Substitutions in a minibinder designed against a bacterial YbaK domain protein

Target, a bacterial YbaK/aminoacyl-tRNA synthetase-associated domain-containing protein: MSAKMDEQALLALLRELAIDSQRVEHPAIASIEEYYAQGIELPDQGIKNLFLRNRKGTRHYLVLLDERKEADLPGIAEQIGESRLSFASVERLREYLGVELGCVTPFALVNDPQHRVEVLLDDAIRQDQLLGFHPLVNTATECIRYADLLAFLAHTGHEPRLIRA

Starting minibinder, 77 residues: MASAEELLERAVRQVNERFGGSDPELRLRIESARVYDDSEGLSLQLRARNARGDFVDAYFNPEERGIVQYFPRFRRR

Predicted starting complex, target first:
């Protein structure tokens, strides 16, 4: 029996936590033309889920930031006491979050019961707008409130640290 | 050994192969790039944008020699 949670188990967890999610189904993004042909509209503000590691590869960070920003890795490193941050490999996505390329999501933190991943939350994220995240598959987006994200992270034991990303 | 220019050229090609299309208006061009010198080579933070304002952020690290994370943002306007 795998301890890794699948989409159905995640959706059941969201219901147990009373997280009122707005679900949008869509194809896995294959091209811009296909995206436009489907007429997909998402009600969220747009969040990037960037997975970083420290220089030695011994600490890992999931950074949630406004998608319009270009992440300032040196600035983030300074705020959290790291000498340098780098983008985590696809292999590290699989090991620490249990997800594939294109599926990075804070919902994957259910796969981190040892809290090997630290969460950094960009202070520019609008708290009065929805945040959309993949529910462990890249064919749907679950749009939740800011308070729901905090409740989810409290459940998994990943208290976020506010940063300026 | 790949230069920063070679990494950028490969990155833009990979982004267009995955997200572009046959429509020239949708081709993604470099808007901004930040190159980091890592102990194992160069890594890259790239934003590519098309004429309609859609963009893709793509991230490369020296361990993979290719895209390790990406974030497309497509709009219907």
């Amino acid at each position: 029996m795998s301890a890794k949670m699948d989409e159905q188990a995640l959706l059941a967890l969201l219901r147990e936590l009373a997280i009122d999610s707005q679900r949008v189904e869509h194809p896995a993004i294959a091209s811009i033309e296909e995206y436009y042909a489907q007429g997909i509209e998402l009600p969220d503000q747009g969040i990037k889920n960037l997975f970083l590691r420290n220089r030695k590869g011994t600490r890992h960070y999931l950074v949630l930031l406004d998608e319009r920003k270009e992440a300032d890795l040196p600035g983030i490193a300074e705020q959290i006491g790291e000498s340098r941050l780098s983008f985590a490999s696809v292999e590290r996505l699989r090991e620490y979050l249990g997800v594939e390329l294109g599926c990075v999501t804070p919902f994957a933190l259910v796969n981190d019961p040892q809290h090997r991943v630290e969460v950094l939350l960009d202070d520019a994220i609008r708290q009065d707008q929805l945040l959309g995240f993949h529910p462990l598959v890249n064919t749907a987006t679950e749009c939740i409130r800011y308070a729901d994200l905090l409740a989810f992270l409290a459940h998994t034991g990943h208290e976020p640290r506010l940063i300026r990303a | 050994m790949a230069s920063a220019e070679e990494l950028l050229e490969r990155a833009v090609r990979q982004v267009n192969e995955r997200f572009g299309g046959s429509d020239p208006e949708l081709r993604l061009r470099i808007e901004s790039a930040r190159v980091y010198d890592d102990s194992e080579g160069l890594s890259l933070q790239l934003r590519a944008r098309n004429a309609r304002g859609d963009f893709v952020d793509a991230y490369f690290n020296p361990e993979e020699r290719g895209i390790v994370q990406y974030f497309p943002r497509f709009r219907r306007r």

In the starting model, the binder's four-stranded sheet lay across a mixed polar and hydrophobic site. The target presented Lys48, Leu50 and Phe87, a charged loop from Glu67 to Asp72, a basic patch around Arg53 and Arg84, and a helix bearing Ile32, Tyr35 and Tyr36. All structures and binding effects described here were computed, and none was measured. Each variant was made from, and compared with, the best design so far, called the template.

1. R47K, N61D and F71I together were predicted to impair binding severely. Binder Arg47, on strand 2, had hydrogen-bonded to the backbone of target Glu67, Arg68 and Lys69. Lysine, lacking the branched guanidinium group, lost these bonds yet stayed near the like-charged target Lys48. Binder Asp61 traded a bond to the target Phe87 backbone for a salt bridge with Arg53, and binder Ile71 kept target Lys48 but released Asn49 and Leu50. Any of these losses could have contributed, and the template was retained.

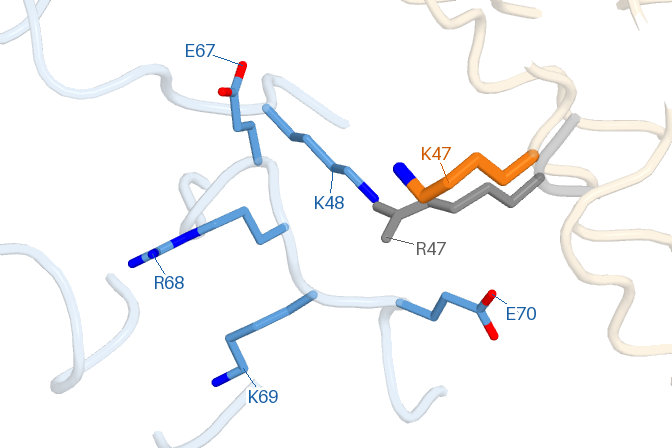
R47K beside target Lys48 and Glu67 to Glu70, with the old side chain gray, the new one orange and target residues blue. Throughout, dashed lines are the polar contacts of just the one model drawn; the discussion ignores those that don't recur across predictions.

2. With E31M and F55H, predicted affinity was essentially unchanged. Methionine on strand 1 removed a negative charge near target Glu70 but found no lasting partner. On strand 3, histidine hydrogen-bonded to target Glu67, against which phenylalanine had packed. Small losses elsewhere may have offset these changes, and neither substitution was kept.

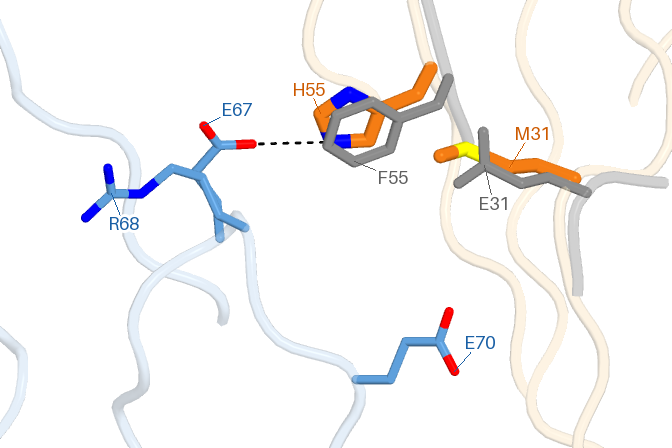
F55H and E31M with target Glu67, Arg68 and Glu70.

3. The variant carrying Q69Y, F71S and R73K, all on strand 4, scored below the template. Binder Gln69 had hydrogen-bonded to the backbone of target Phe51 and Ala88, whereas tyrosine shifted to Asn49 and Leu50. Serine gave up the ring's packing against target Lys48 to Leu50, and lysine left target Glu67 for Asp44. The new contacts apparently did not compensate, and the variant was dropped.

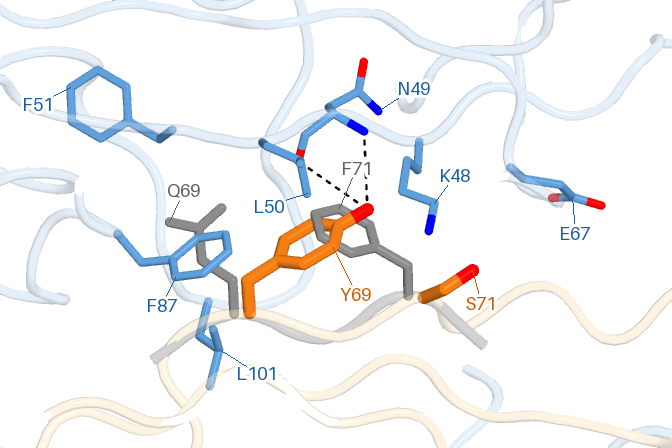
Q69Y and F71S with target Lys48 to Phe51, Glu67, Phe87 and Leu101.

4. E64F and I67V, both in the loop before strand 4, were expected to hurt binding. Binder Glu64 had rested against target Ser89, but phenylalanine made no persistent contact. Position 67 only grazed the target with either side chain. Neighbouring binder residues Asn61 and Val68 also lost contacts, suggesting that the loop had been disturbed. The template stood.

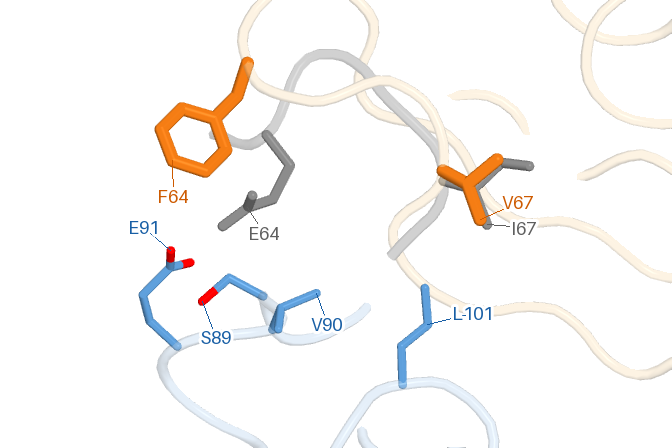
I67V and E64F near target Ser89, Val90, Glu91 and Leu101.

5. Replacing two charged loop residues, through E64A and R75A, was predicted to be harmless. Binder Ala64 no longer reached target Ser89, and position 75 lost its backbone hydrogen bond to target Tyr36. Both contacts therefore seemed dispensable, and loss of Glu64 packing alone was unlikely to explain variant 4. Without a gain, the pair was not adopted.

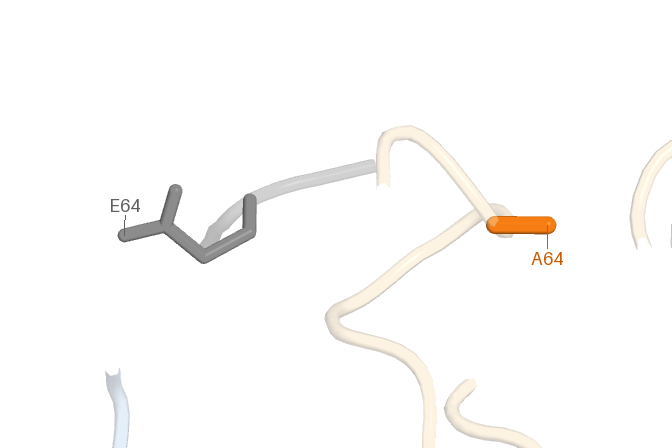
E64A, with the old binder laid onto the new pose and no target residue close enough to draw.

6. Predicted affinity rose with S43Q and R76P. On strand 2, serine had made no regular contact. The longer glutamine packed against target Ser86 and Phe87 and hydrogen-bonded to the backbone of Leu85 and Phe87, as suits an amide facing an exposed strand edge. Binder position 76 had no stable partner before or after, so Gln43 was the likelier cause, though it was not tested alone. This variant became the template.

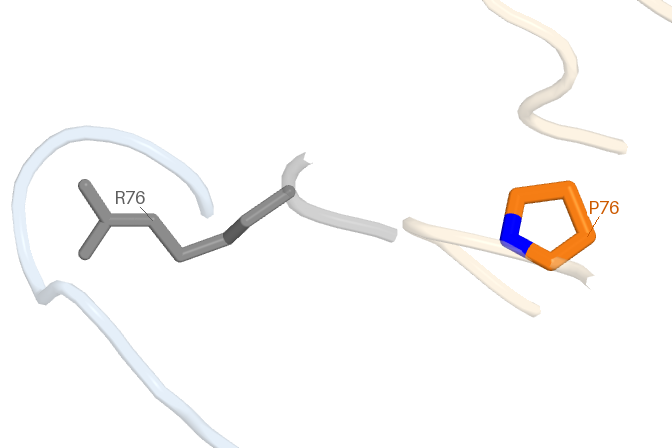
R76P, with the old binder superposed on the new pose and no target residue within drawing range.

7. Y70F and F71H, adjacent on strand 4, were predicted to improve binding. Without the hydroxyl, binder Phe70 still packed against target Leu101 and Gly102 and also touched Ile29. Binder His71 gave up target Gly46 and Ile47 but stayed against Lys48 and Glu67, adding a hydrogen bond to the latter. A polar ring may suit these charged neighbours, offering both a flat face and a donor. Both substitutions were carried forward.

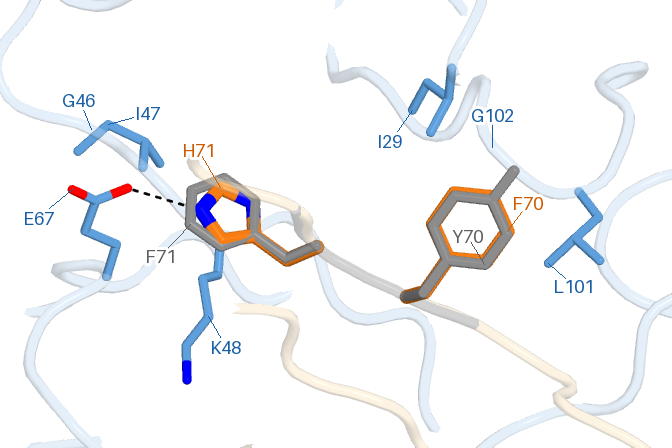
F71H and Y70F with target Ile29, Gly46 to Lys48, Glu67, Leu101 and Gly102.

8. The combination of R34K and F74I scored level with the template. On strand 1, lysine lost arginine's salt bridges to target Glu70 and Asp72 and its bond to the Ala71 backbone. In the C-terminal loop, isoleucine preserved packing on target Ile32 and Tyr35 and added Ile29. The effects may have cancelled, or both may have been small. The template was unchanged.

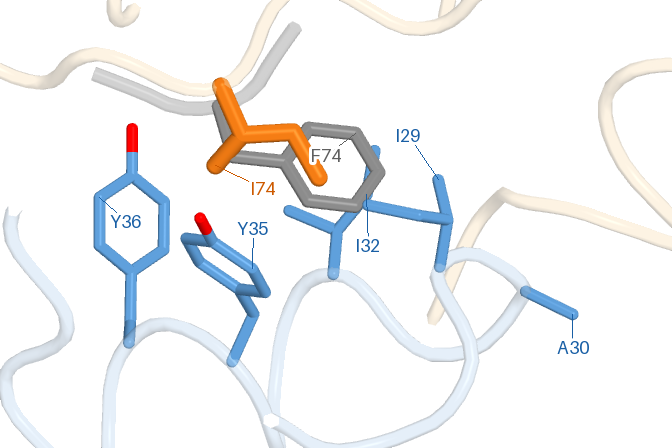
F74I with target Ile29, Ala30, Ile32, Tyr35 and Tyr36.

9. Predicted affinity fell sharply with D57K and E64L. The complex could not be modelled reliably, so the new contacts were unknown. Binder Asp57, on strand 3, had formed a salt bridge with target Lys48, and lysine would put like charges together there. Binder Glu64 had contacted target Ser89 and Val90, but alanine had been tolerated in its place. Charge reversal was thus the more plausible cause. The variant was discarded.

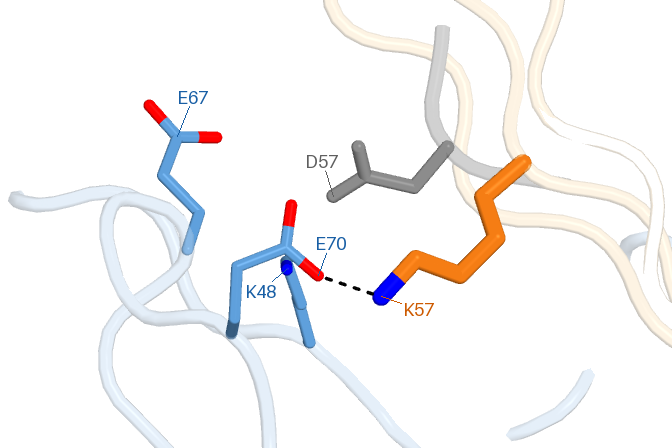
D57K with target Lys48, Glu67 and Glu70.

10. D37P, S39D and F74I were together expected to help binding. Binder Ser39, in the loop after strand 1, had lacked a partner, whereas aspartate formed salt bridges with target Arg55 and Arg84. Binder Asp38 meanwhile moved from target Arg84 to Arg53 and Ser86. Binder Pro37 only brushed target Arg84, and binder Ile74 added target Tyr36 to its packing on Ile32 and Tyr35. Better charge pairing probably contributed, although no substitution was isolated. All three entered the template.

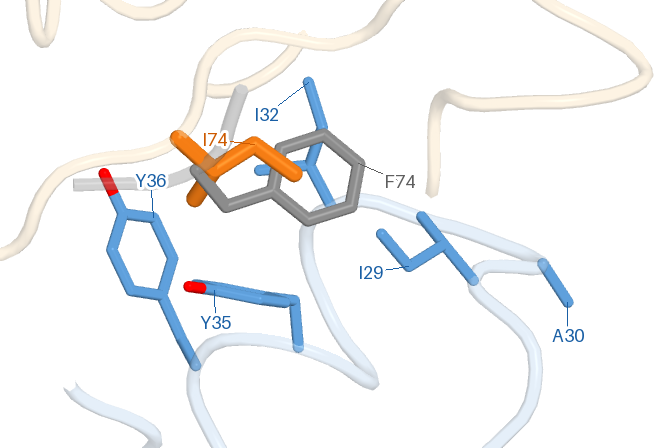
F74I against target Ile29, Ala30, Ile32, Tyr35 and Tyr36.

11. R18L, Q43I and V68I were predicted to be harmful as a set. Binder Leu18, in the helix, gained packing on target Ile29, and binder Ile68, on strand 4, extended its contacts from target Ser89 to Phe87 and Val90. Binder Ile43 still touched target Phe87 but could not reproduce glutamine's hydrogen bonds to Leu85, Ser86 and Phe87. Added hydrophobic contact seemed a poor exchange for those bonds, and the template was kept.

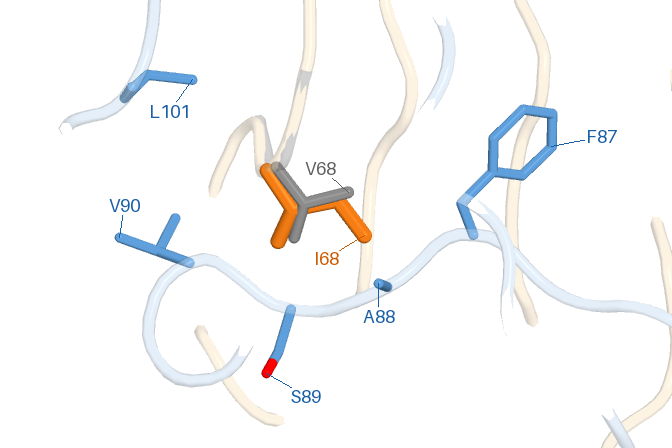
V68I with target Phe87 to Val90 and Leu101.

12. The variant with R52Y, V68M and R73H scored below the template and was set aside. In a binder loop, Tyr52 largely lost arginine's packing on target Tyr36. Binder Met68 lost valine's contact with target Ser89, and binder His73 held target Glu67 through a hydrogen bond instead of a salt bridge. Binder Gln69 also lost its bond to the target Phe51 backbone. The cost could not be assigned to one change.

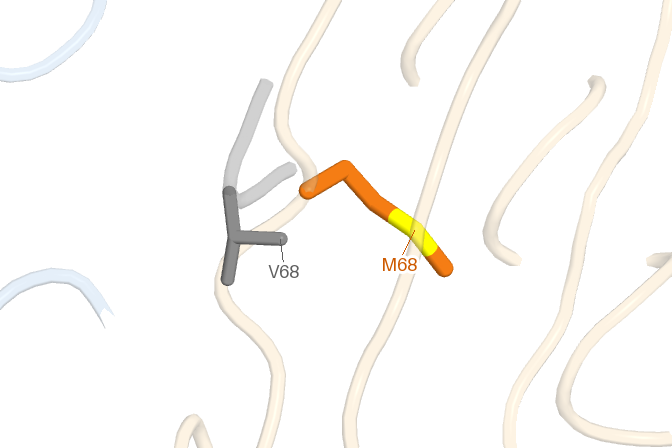
V68M, with the old binder overlaid on the new pose and no target residue near enough to show.

13. P37E and V68M lowered predicted affinity. At the end of strand 1, binder Glu37 made a backbone hydrogen bond to target Arg84, while binder Met68 packed on target Phe87 instead of Ser89. Binder Gln43 lost its bonds to target Leu85 and Ser86. A longer side chain at position 68 may have crowded this region, consistent with variants 11 and 12, though it was never changed alone. The template remained.

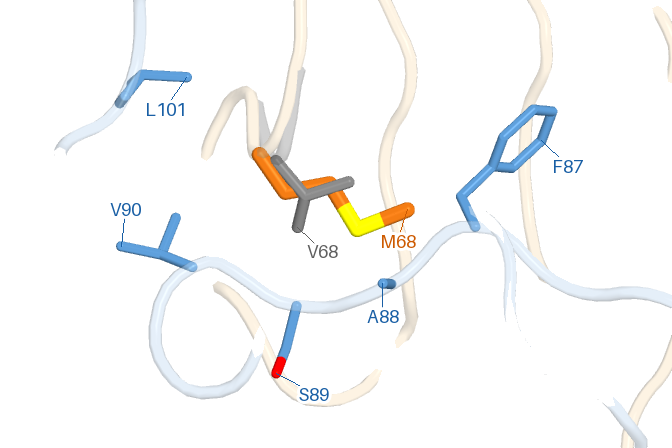
V68M beside target Phe87 to Val90 and Leu101.

14. R34S with E64D was predicted to be neutral and was not adopted. Binder Ser34 replaced the salt bridge to target Glu70 with a hydrogen bond and lost the Ala71 backbone. The shorter Asp64 kept its contact with target Ser89 and its bond to the Val90 backbone. Together with variant 8, this suggested that binder Arg34 was replaceable.

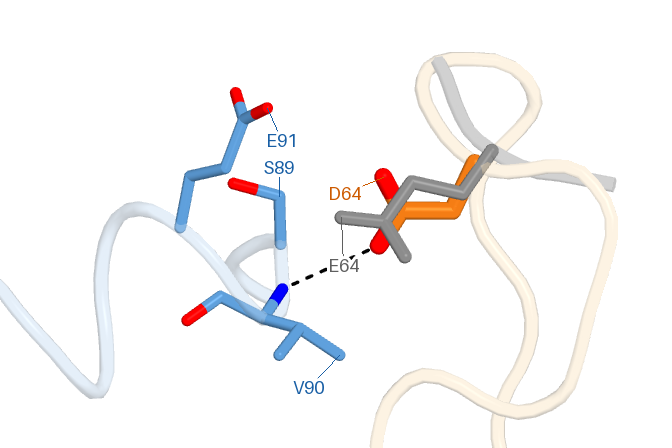
E64D with target Ser89, Val90 and Glu91.

15. Y36E and N61S were expected to hurt binding. On strand 1, binder Tyr36 had packed against target Leu73, Pro74 and Phe87 and hydrogen-bonded to the Ala71 backbone. Glutamate, poorly suited to this hydrophobic patch, only skimmed Pro74. Binder Ser61 preserved asparagine's bond to the target Phe87 backbone, so loss of the ring was the likelier explanation. The template was retained.

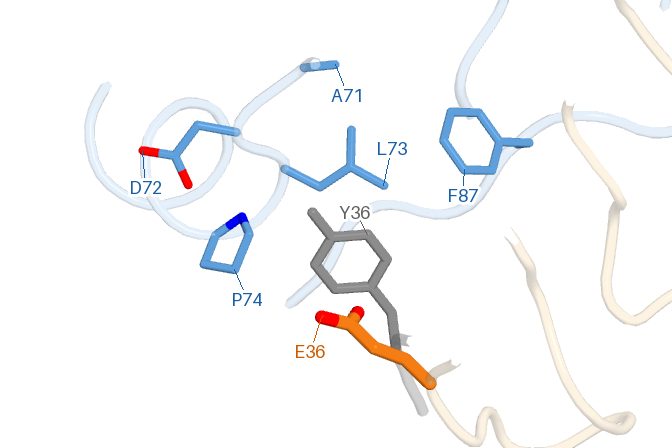
Y36E with target Ala71 to Pro74 and Phe87.

The best design was variant 10, carrying D37P, S39D, S43Q, Y70F, F71H, F74I and R76P. It scored far above the starting design, and its interface was predicted with confidence.

Final sequence: MASAEELLERAVRQVNERFGGSDPELRLRIESARVYPDDEGLQLQLRARNARGDFVDAYFNPEERGIVQFHPRIRPR

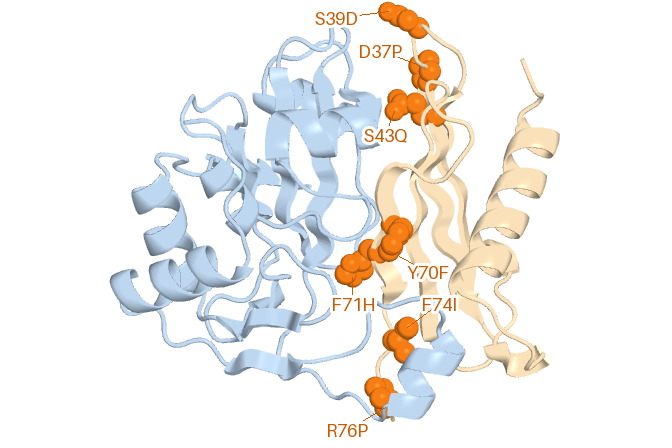
The final complex, with the target pale blue, the binder pale orange and side chains differing from the start as orange spheres.

The predictions favored binder side chains that hydrogen-bonded to exposed target backbone: Gln43 at Leu85 and Phe87, Arg47 at Glu67 to Lys69, and Gln69 at Phe51 and Ala88. They also favored matched charges, with binder Asp57 facing target Lys48, binder Asp38 and Asp39 facing target Arg53, Arg55 and Arg84, and binder Arg73 and the polar ring of His71 beside target Glu67. Nonpolar target surfaces were covered by binder Tyr36 (Leu73, Pro74 and Phe87), Phe70 (Leu101) and Ile74 (Ile32, Tyr35 and Tyr36). Binder positions 31, 34, 55 and 75 appeared tolerant, and position 64 accepted alanine or aspartate.

The predictions argued against a positive charge at binder position 57, lysine at 47, a nonpolar residue at 43, an acid at 36 and side chains larger than valine at 68. Because every variant combined substitutions, these preferences for individual positions remained inferences.